# Side-chain substitutions in a nanobody against a tRNA-specific adenosine deaminase

The target, an alphaproteobacterial tRNA-specific adenosine deaminase: MMFNSPFKSRYMDLAINKAREAYRNGEVPVGAVIVNNEGEIVESAANSTISNHNPTDHAEMIVIRKVLRKLSVNRLDFCDLYVTLQPCPMCSHAISLTRIRRLYFGAYDKSYNLSDYSNHQKNFYKPEIVSGLSEDKCSRLLKDFFRELR

The starting nanobody: QVQLVESGGGSVQAGGSLRLSCAASGSISSFGFVAWFRQAPGKGREGVAVIAQIIYYADAVKGRFTISQDNAKNTLYLQMNSLKPEDTAMYYCAAAYTAAALRSRLSGPDGAYWGQGTQVTVSS

Predicted starting complex, target first:
């Protein structure tokens, strides 16, 4: 059976659109998309920490909870996560607990050592990680948001 | 009302270090954005470092400055290493509930809370 897989950058472009939504809402501009093993977009989310009054409502956390609820499953080992910014330790742990197959992220969070993300949990599951996808676009959005705070 | 008071400024030779403190009269943990700004003579005020969902640094200070906060002490810090003459400025701390409030530069409950500033002078 032949199936045309879309470019990984296309899925990141959708995550970037969610990040732009977060930007317009006064949120740190992070967006996330979960794609299943058939290439279908299952859910998307934008950062909502301010609007939901919940500092844990990162785009990754929202989209993960949406997919788990939608599919009524406890594991996402058939799913890939695209997120515009390197996940924080909280979101990295949630990704590990849910067994997400692959993690694609765009911009790096310079507050963290990249090797720490790959080794932060000795006995926990680690996804395959692909970093730097559409890095320039993702990084520019963050830079513009924080520059406008002045 | 929350009041912010900066301290730790002073004169230092290029290559030196300083640690700025910003003491808050109330909890800073409820603010969505806490930040250090600076204003050099004849220049506009510019953001230096921000704690929000992520920590963000201006390009000019990245790798040299570290922002942090101690919620138990209601204090925001800026560790400044490898100081350069161009870092000479008045440094202000700020806190706001939203990005829009911080951008407005207005003080009080509809805007941001600002300190009075502490001077940093870096000689060559």
């Amino acid at each position: 059976m032949m199936f045309n897989s879309p470019f990984k950058s296309r899925y990141m472009d959708l995550a970037i659109n969610k990040a732009r939504e977060a930007y317009r809402n006064g949120e740190v501009p992070v967006g996330a998309v979960i794609v299943n093993n058939e290439g279908e977009i299952v859910e998307s989310a934008a950062n909502s920490t301010i609007s939901n009054h919940n500092p844990t409502d990162h785009a990754e956390m929202i989209v993960i909870r949406k997919v788990l609820r939608k599919l009524s499953v406890n594991r996402l080992d058939f799913c890939d996560l695209y997120v515009t910014l390197q996940p924080c330790p909280m979101c990295s742990h949630a990704i590990s607990l849910t067994r997400i197959r692959r993690l694609y992220f765009g911009a790096y969070d310079k507050s963290y050592n990249l090797s720490d993300y790959s080794n932060h949990q000795k006995n926990f599951y680690k996804p395959e990680i692909v970093s730097g996808l559409s890095e320039d676009k993702c990084s520019r959005l963050l830079k513009d948001f924080f520059r406008e705070l002045r | 009302q929350v009041q912010l008071v900066e301290s730790g400024g002073g004169s230092v030779q290029a290559g030196g270090s300083l640690r700025l403190s910003c003491a808050a009269s109330g909890s800073i943990s409820s603010f969505g954005f806490v930040a250090w700004f600076r204003q050099a003579p004849g220049k506009g005020r510019e953001g230096v470092a921000v704690i929000a969902q992520i920590i963000y640094y201006a390009d000019a200070v990245k790798g040299r400055f570290t922002i942090s906060q101690d919620n138990a002490k209601n204090t925001l810090y800026l560790q400044m290493n490898s100081l350069k003459p161009e870092d000479t400025a008045m440094y202000y701390c700020a806190a706001a509930y939203t990005a829009a409030a911080l951008r407005s530069r207005l003080s009080g409950p509809d805007g941001a809370y600002w300190g009075q500033g502490t001077q940093v002078t870096v000689s060559s």

The site joined a helical patch of the target (Leu142, Lys143, Phe145, Phe146) and the adjoining Leu149 and Arg150 with the region around Gly26 and Val28. The nanobody approached mainly through its CDR2 and CDR3 loops. Both chains are numbered sequentially, without an antibody numbering scheme.

All structures and binding effects here were predicted, and none should be taken as an experimental result. Each candidate was built on, and compared with, the best design so far, called the parent.

## CDR2 and CDR3 along the target's helix

The first candidate combined Y56M and A58S in CDR2, and predicted affinity rose. Tyr56 had lain against the target's Lys143 and Phe146, whereas Met56 met Phe145 and Phe146. Ser58 also reached Phe146, where alanine had made no lasting contact. Flexible, nonpolar methionine may have suited the aromatic pair, though neither substitution was tested alone. This candidate became the parent.

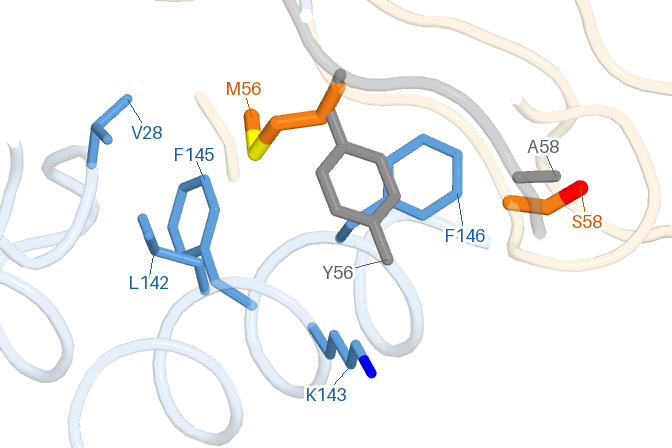
Y56M and A58S beside Lys143, Phe145 and Phe146, with old side chains gray, new ones orange and target residues blue. The close-ups each come from a single predicted structure, whose polar contacts are dashed; the text goes by what most predictions agree on, which may be fewer bonds.

With D59R in CDR2 and R103S in CDR3, computed binding went down sharply. Asp59 had formed a salt bridge with the target's Lys143, and Arg103 had rested on its Glu148 and Leu149. No reliable pose emerged, but reversing one charge and shortening the other side chain plausibly weakened both contacts.

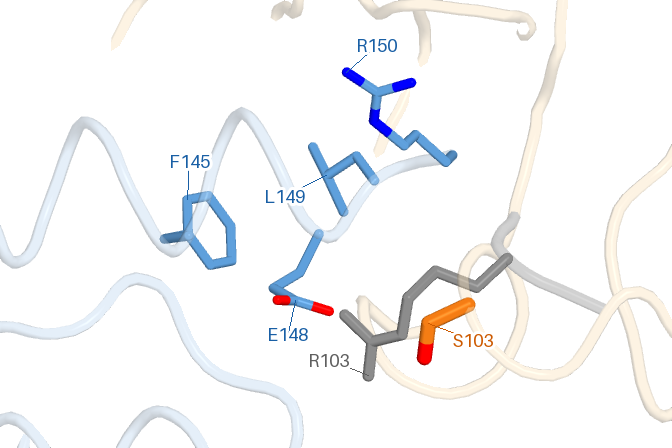
R103S near the target's Glu148 and Leu149.

M56I, together with A100R and P109A in CDR3, came out far behind in the prediction. Only Met56 had touched the target consistently, at Phe145 and Phe146. Branched isoleucine might have fitted those rings poorly, but the candidate's placement was too uncertain to tell.

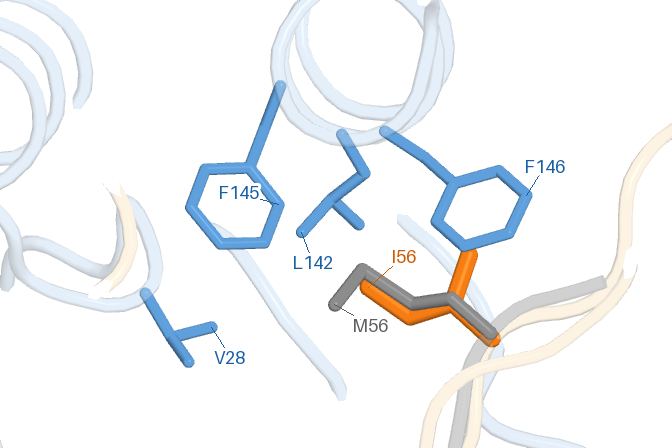
M56I beside the target's Phe145 and Phe146.

The CDR2 pair I55T and Y57R was computed to be unfavorable. Thr55 kept isoleucine's backbone hydrogen bond to the target's Ser111. Tyr57 had grazed Phe146, and Arg57 grazed both that ring and the target's Lys110. Such faint contacts did little to explain the loss.

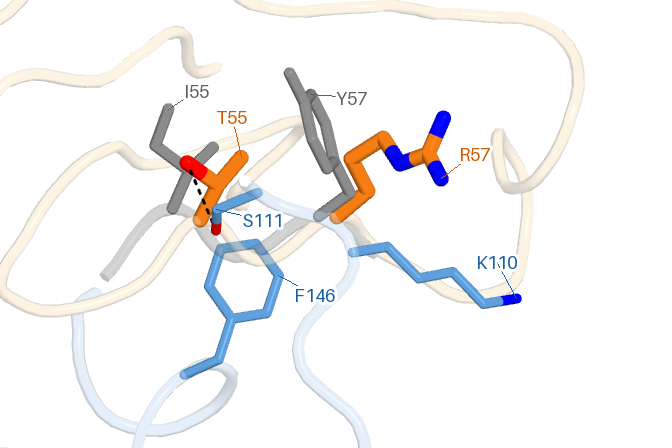
I55T and Y57R near the target's Lys110, Ser111 and Phe146.

## The end of the target chain and the base of CDR2

Predicted affinity fell when R103W and R105Y put aromatic rings into CDR3. Arg103 had covered the target's Glu148 and Leu149, while Arg105 only brushed Arg150. The candidate had no dependable pose; losing a positive charge beside Glu148 was one possible cost.

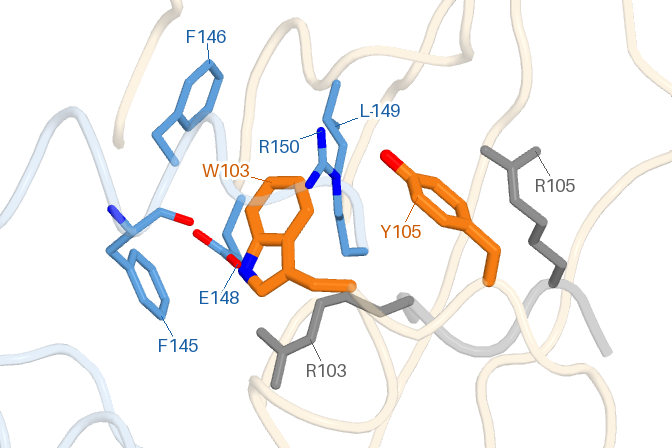
R103W and R105Y near the target's Glu148, Leu149 and Arg150.

V50T, R103L and R105I together were far inferior by the score, again without a trustworthy pose. Val50, at the base of CDR2, had sat against the target's Phe146 and Leu149, an oily surface probably ill suited to threonine's hydroxyl. Aliphatic side chains also replaced both arginines, so the cause remained ambiguous.

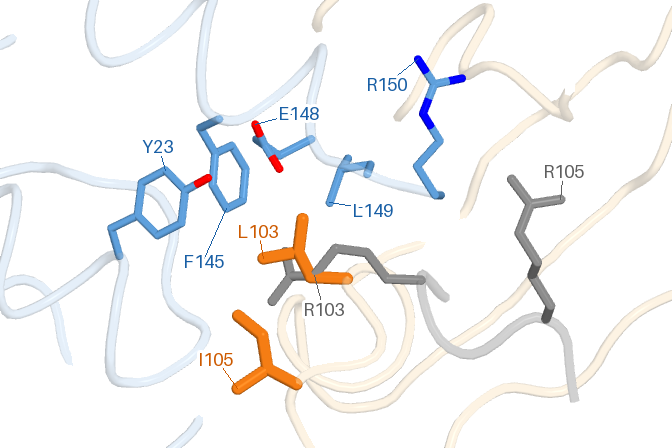
R103L and R105I near the target's Glu148, Leu149 and Arg150.

I55T with A96I in CDR3 left computed binding essentially unchanged, and the parent stayed. Thr55 lost the bond to the target's Ser111, and position 96 remained out of contact. The nanobody's Leu102 gained the target's Arg150, while Ala99 left Gly26 and Arg103 left Leu149. This hinted that Y57R had caused the earlier loss with I55T, although A96I could have masked a cost here.

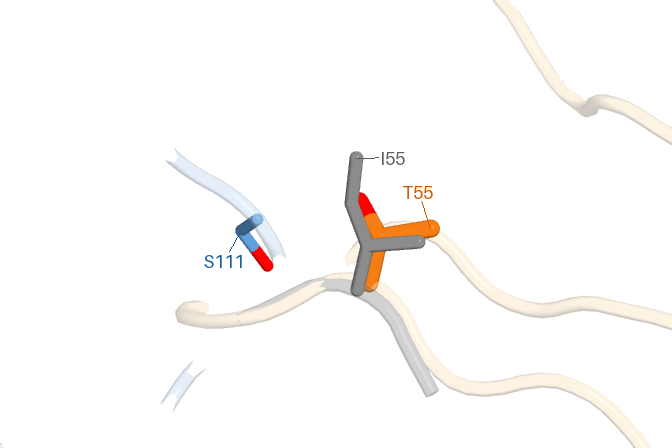
I55T beside the target's Ser111.

For V50P and D59G, predicted affinity fell steeply, and no convincing pose was found. Proline may have distorted the strand that held Val50 against the target's Phe146 and Leu149. Glycine could not replace Asp59's salt bridge with Lys143.

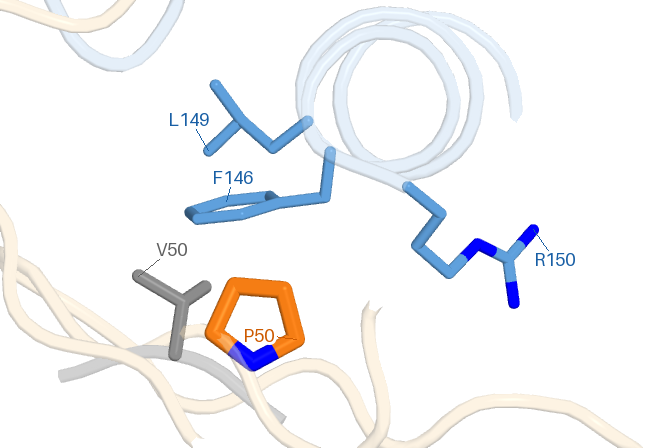
V50P near the target's Phe146 and Leu149.

Pairing I55T with D59N was computed to be strongly unfavorable, leaving the pose unresolved. Asparagine resembles aspartate in shape but has no charge to pair with the target's Lys143. Since I55T had been tolerated once and every Asp59 replacement had accompanied a large loss, that charge probably mattered.

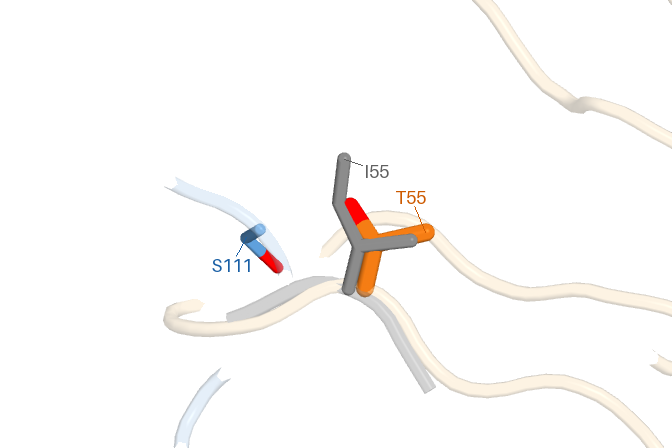
I55T and the target's Ser111.

## CDR3 at the target's Gly26 loop

A52S in CDR2, with T98D and S104R in CDR3, came out ahead in the prediction. Thr98 had only skimmed the target's Ile50, but Asp98 settled against Gly26. Ser52 grazed Val28 as alanine had, and position 104 stayed clear of the target. Elsewhere, the nanobody's Phe33 gained Val28, Met56 gained Leu142, and Arg45 hydrogen-bonded to Arg150's backbone, while Arg103 left Leu149. The benefit may have come from this broader reseating. All three substitutions passed into the new parent.

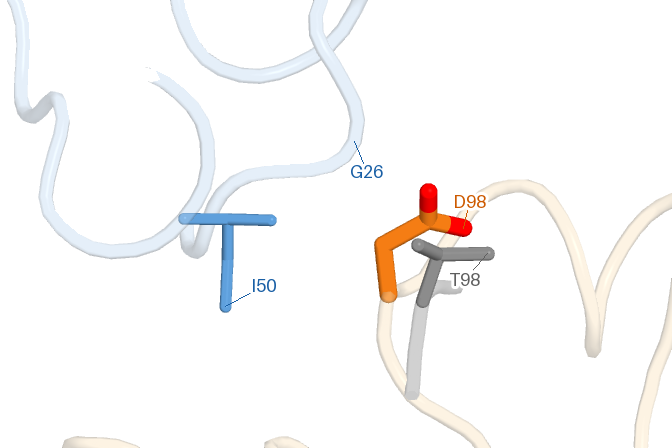
T98D near the target's Gly26 and Ile50.

Computed binding went down with Y57M and D98H. Met57, like tyrosine, only skimmed the target's Phe146. His98 kept the Gly26 contact and added a hydrogen bond to Asn25's backbone. However, the nanobody's Ala99 and Arg103 lost hydrogen bonds to the backbones of Gly26 and Tyr23, respectively, and Phe33 left Val28. The new bond apparently did not repay those losses.

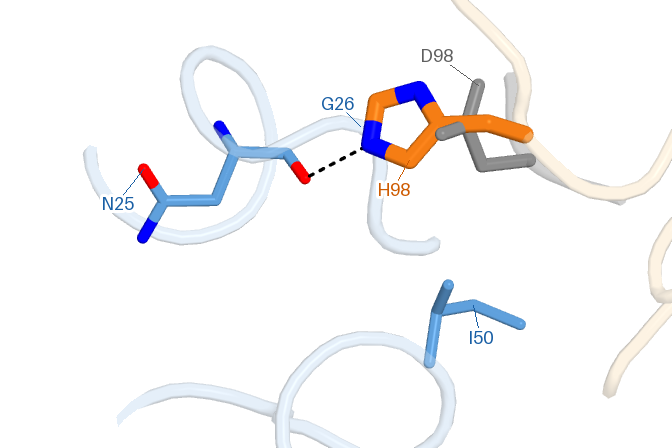
D98H beside the target's Asn25, Gly26 and Ile50.

The candidate carrying V50T and A99F finished far behind in the prediction. Phe99 preserved alanine's contacts with the target's Gly26 and Phe145 and also reached Leu149, which position 50 no longer touched. The nanobody's Arg45 and Trp114 both lost the target's Arg150, and Asp98 lost Gly26. The larger ring may have displaced the target's tail, or threonine may have held it less well.

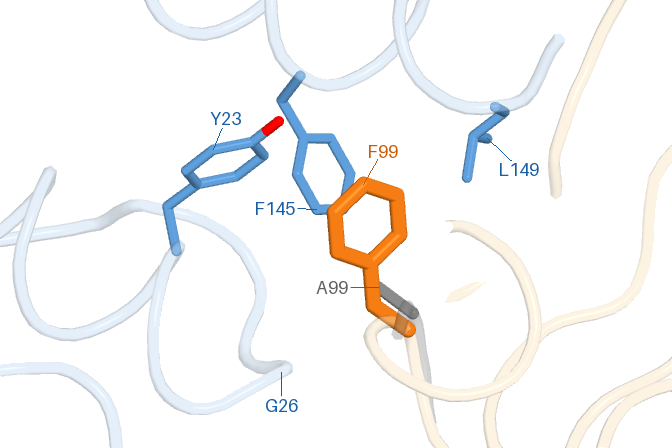
A99F among the target's Gly26, Phe145 and Leu149.

V34K in CDR1 and A100R in CDR3 raised predicted affinity. Ala100 had scarcely reached the target's Gly26, whereas the long Arg100 lay along Asn25 and Gly26. Position 34 made no steady contact before or after. The added packing plausibly outweighed contacts lost between the nanobody's Arg45, Leu102 and Arg105 and the target's tail, though Lys34 could have helped indirectly. A100R had earlier accompanied a large loss, with different partners and a different parent. Both substitutions were carried forward.

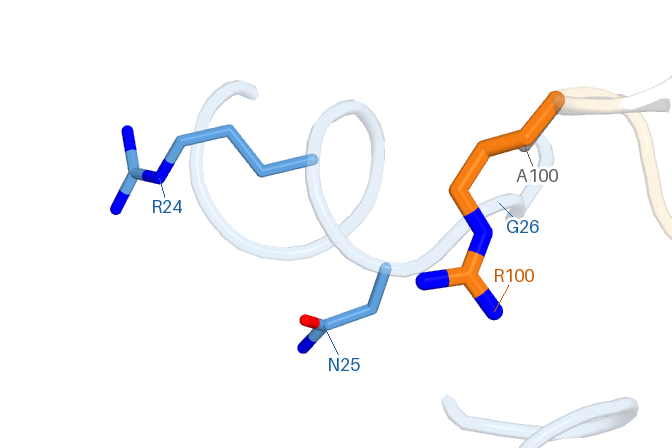
A100R beside the target's Arg24, Asn25 and Gly26.

## Loop contacts around the site

Predicted affinity fell a long way with I55L, Y57D and L102N. The nanobody's Ile55 had bonded through its backbone to the target's Ser111, Tyr57 had grazed Phe146, and Leu102 had shared a backbone hydrogen bond with Arg150. Side-chain changes need not break backbone bonds, and without a credible pose the loss went unexplained.

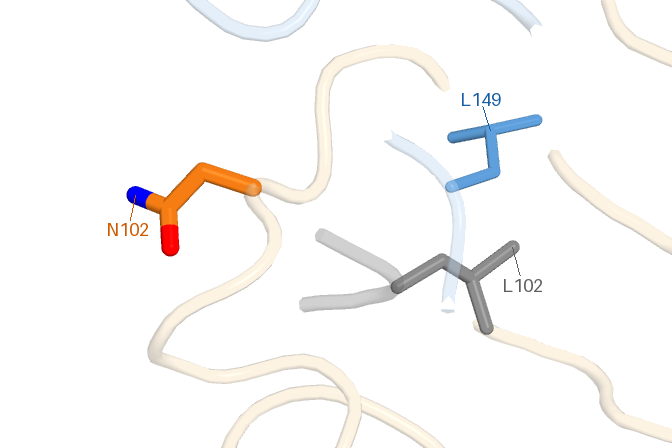
L102N near the target's Leu149, with the candidate overlaid on the parent's pose.

Q53G and I54V, both in CDR2, proved far inferior by the score. Gln53 had packed against the target's Val28 and His58 and hydrogen-bonded to Asn47; glycine offered only a backbone bond to His58. Val54 kept Val28 but exchanged Leu85 for His58. The smaller side chains seemingly let the nanobody shift, since Val50 lost Leu149, Ile55 lost Ser111 and Ala99 lost Phe145, despite new contacts elsewhere.

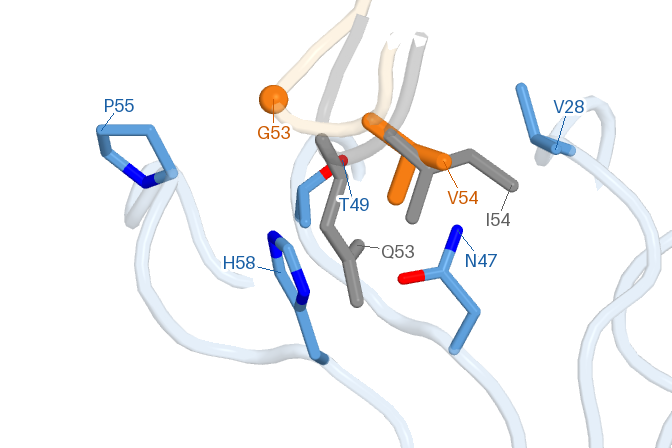
Q53G and I54V near the target's Val28, Asn47 and His58, with the parent overlaid on the candidate's pose.

Y97F, D98G and A99E in CDR3 sent computed binding down sharply and gave no reliable pose. The nanobody's Tyr97 and Asp98 had made only light contacts, but Ala99 had fitted against the target's Gly26 and Phe145. Like phenylalanine before it, glutamate may have been too large there, though neither was tested alone.

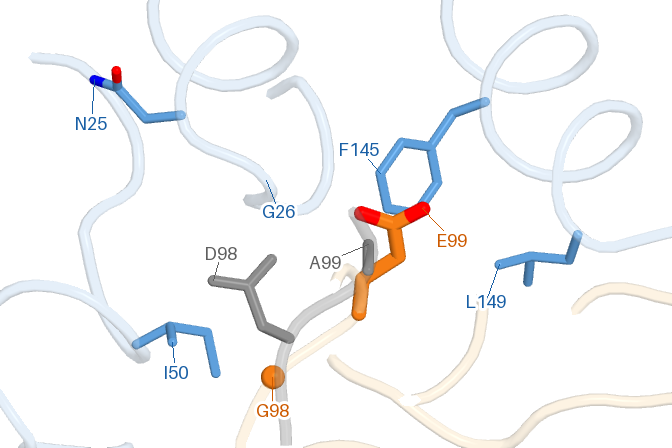
A99E and D98G near the target's Asn25, Gly26 and Phe145.

## What the target asked of a binder

The best design carried V34K, A52S, Y56M, A58S, T98D, A100R and S104R. It came out far ahead of the start in the prediction, with a moderately confident interface.

Its sequence: QVQLVESGGGSVQAGGSLRLSCAASGSISSFGFKAWFRQAPGKGREGVAVISQIIMYSDAVKGRFTISQDNAKNTLYLQMNSLKPEDTAMYYCAAAYDARALRRRLSGPDGAYWGQGTQVTVSS

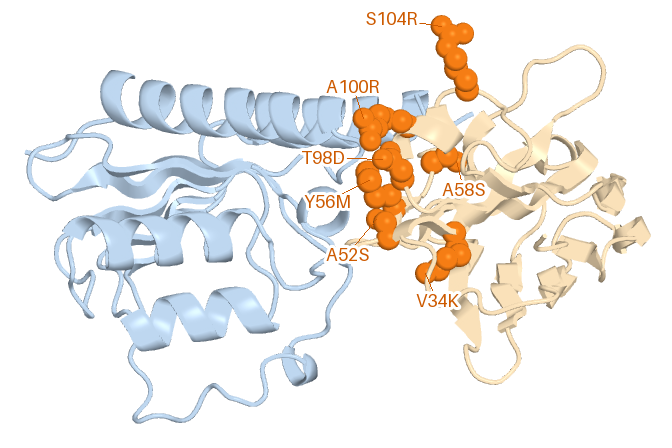
The final complex, with the target pale blue, the nanobody pale orange and side chains differing from the start as orange spheres.

Because substitutions always came in groups, single-position preferences remained inferences. The predictions favored nonpolar cover for the target's Leu142, Phe145, Phe146 and Leu149, supplied by the nanobody's Phe33, Phe37, Val50 and Met56, with a small Ser58 alongside. They also favored Gln53 and Ile54 around the target's Val28, with glutamine's amide reaching Asn47. In CDR3 they preferred a small residue at 99 against the target's Gly26, a long arginine at 100 along Asn25, and Arg103 bonding to Tyr23's backbone.

An acidic residue at nanobody position 59 appeared worth keeping, although its salt bridge to the target's Lys143 was not among the final design's main contacts. The predictions argued against threonine or proline at 50, bulk at 99, shrinking 53 and 54 together, and replacing Tyr57 or Arg103.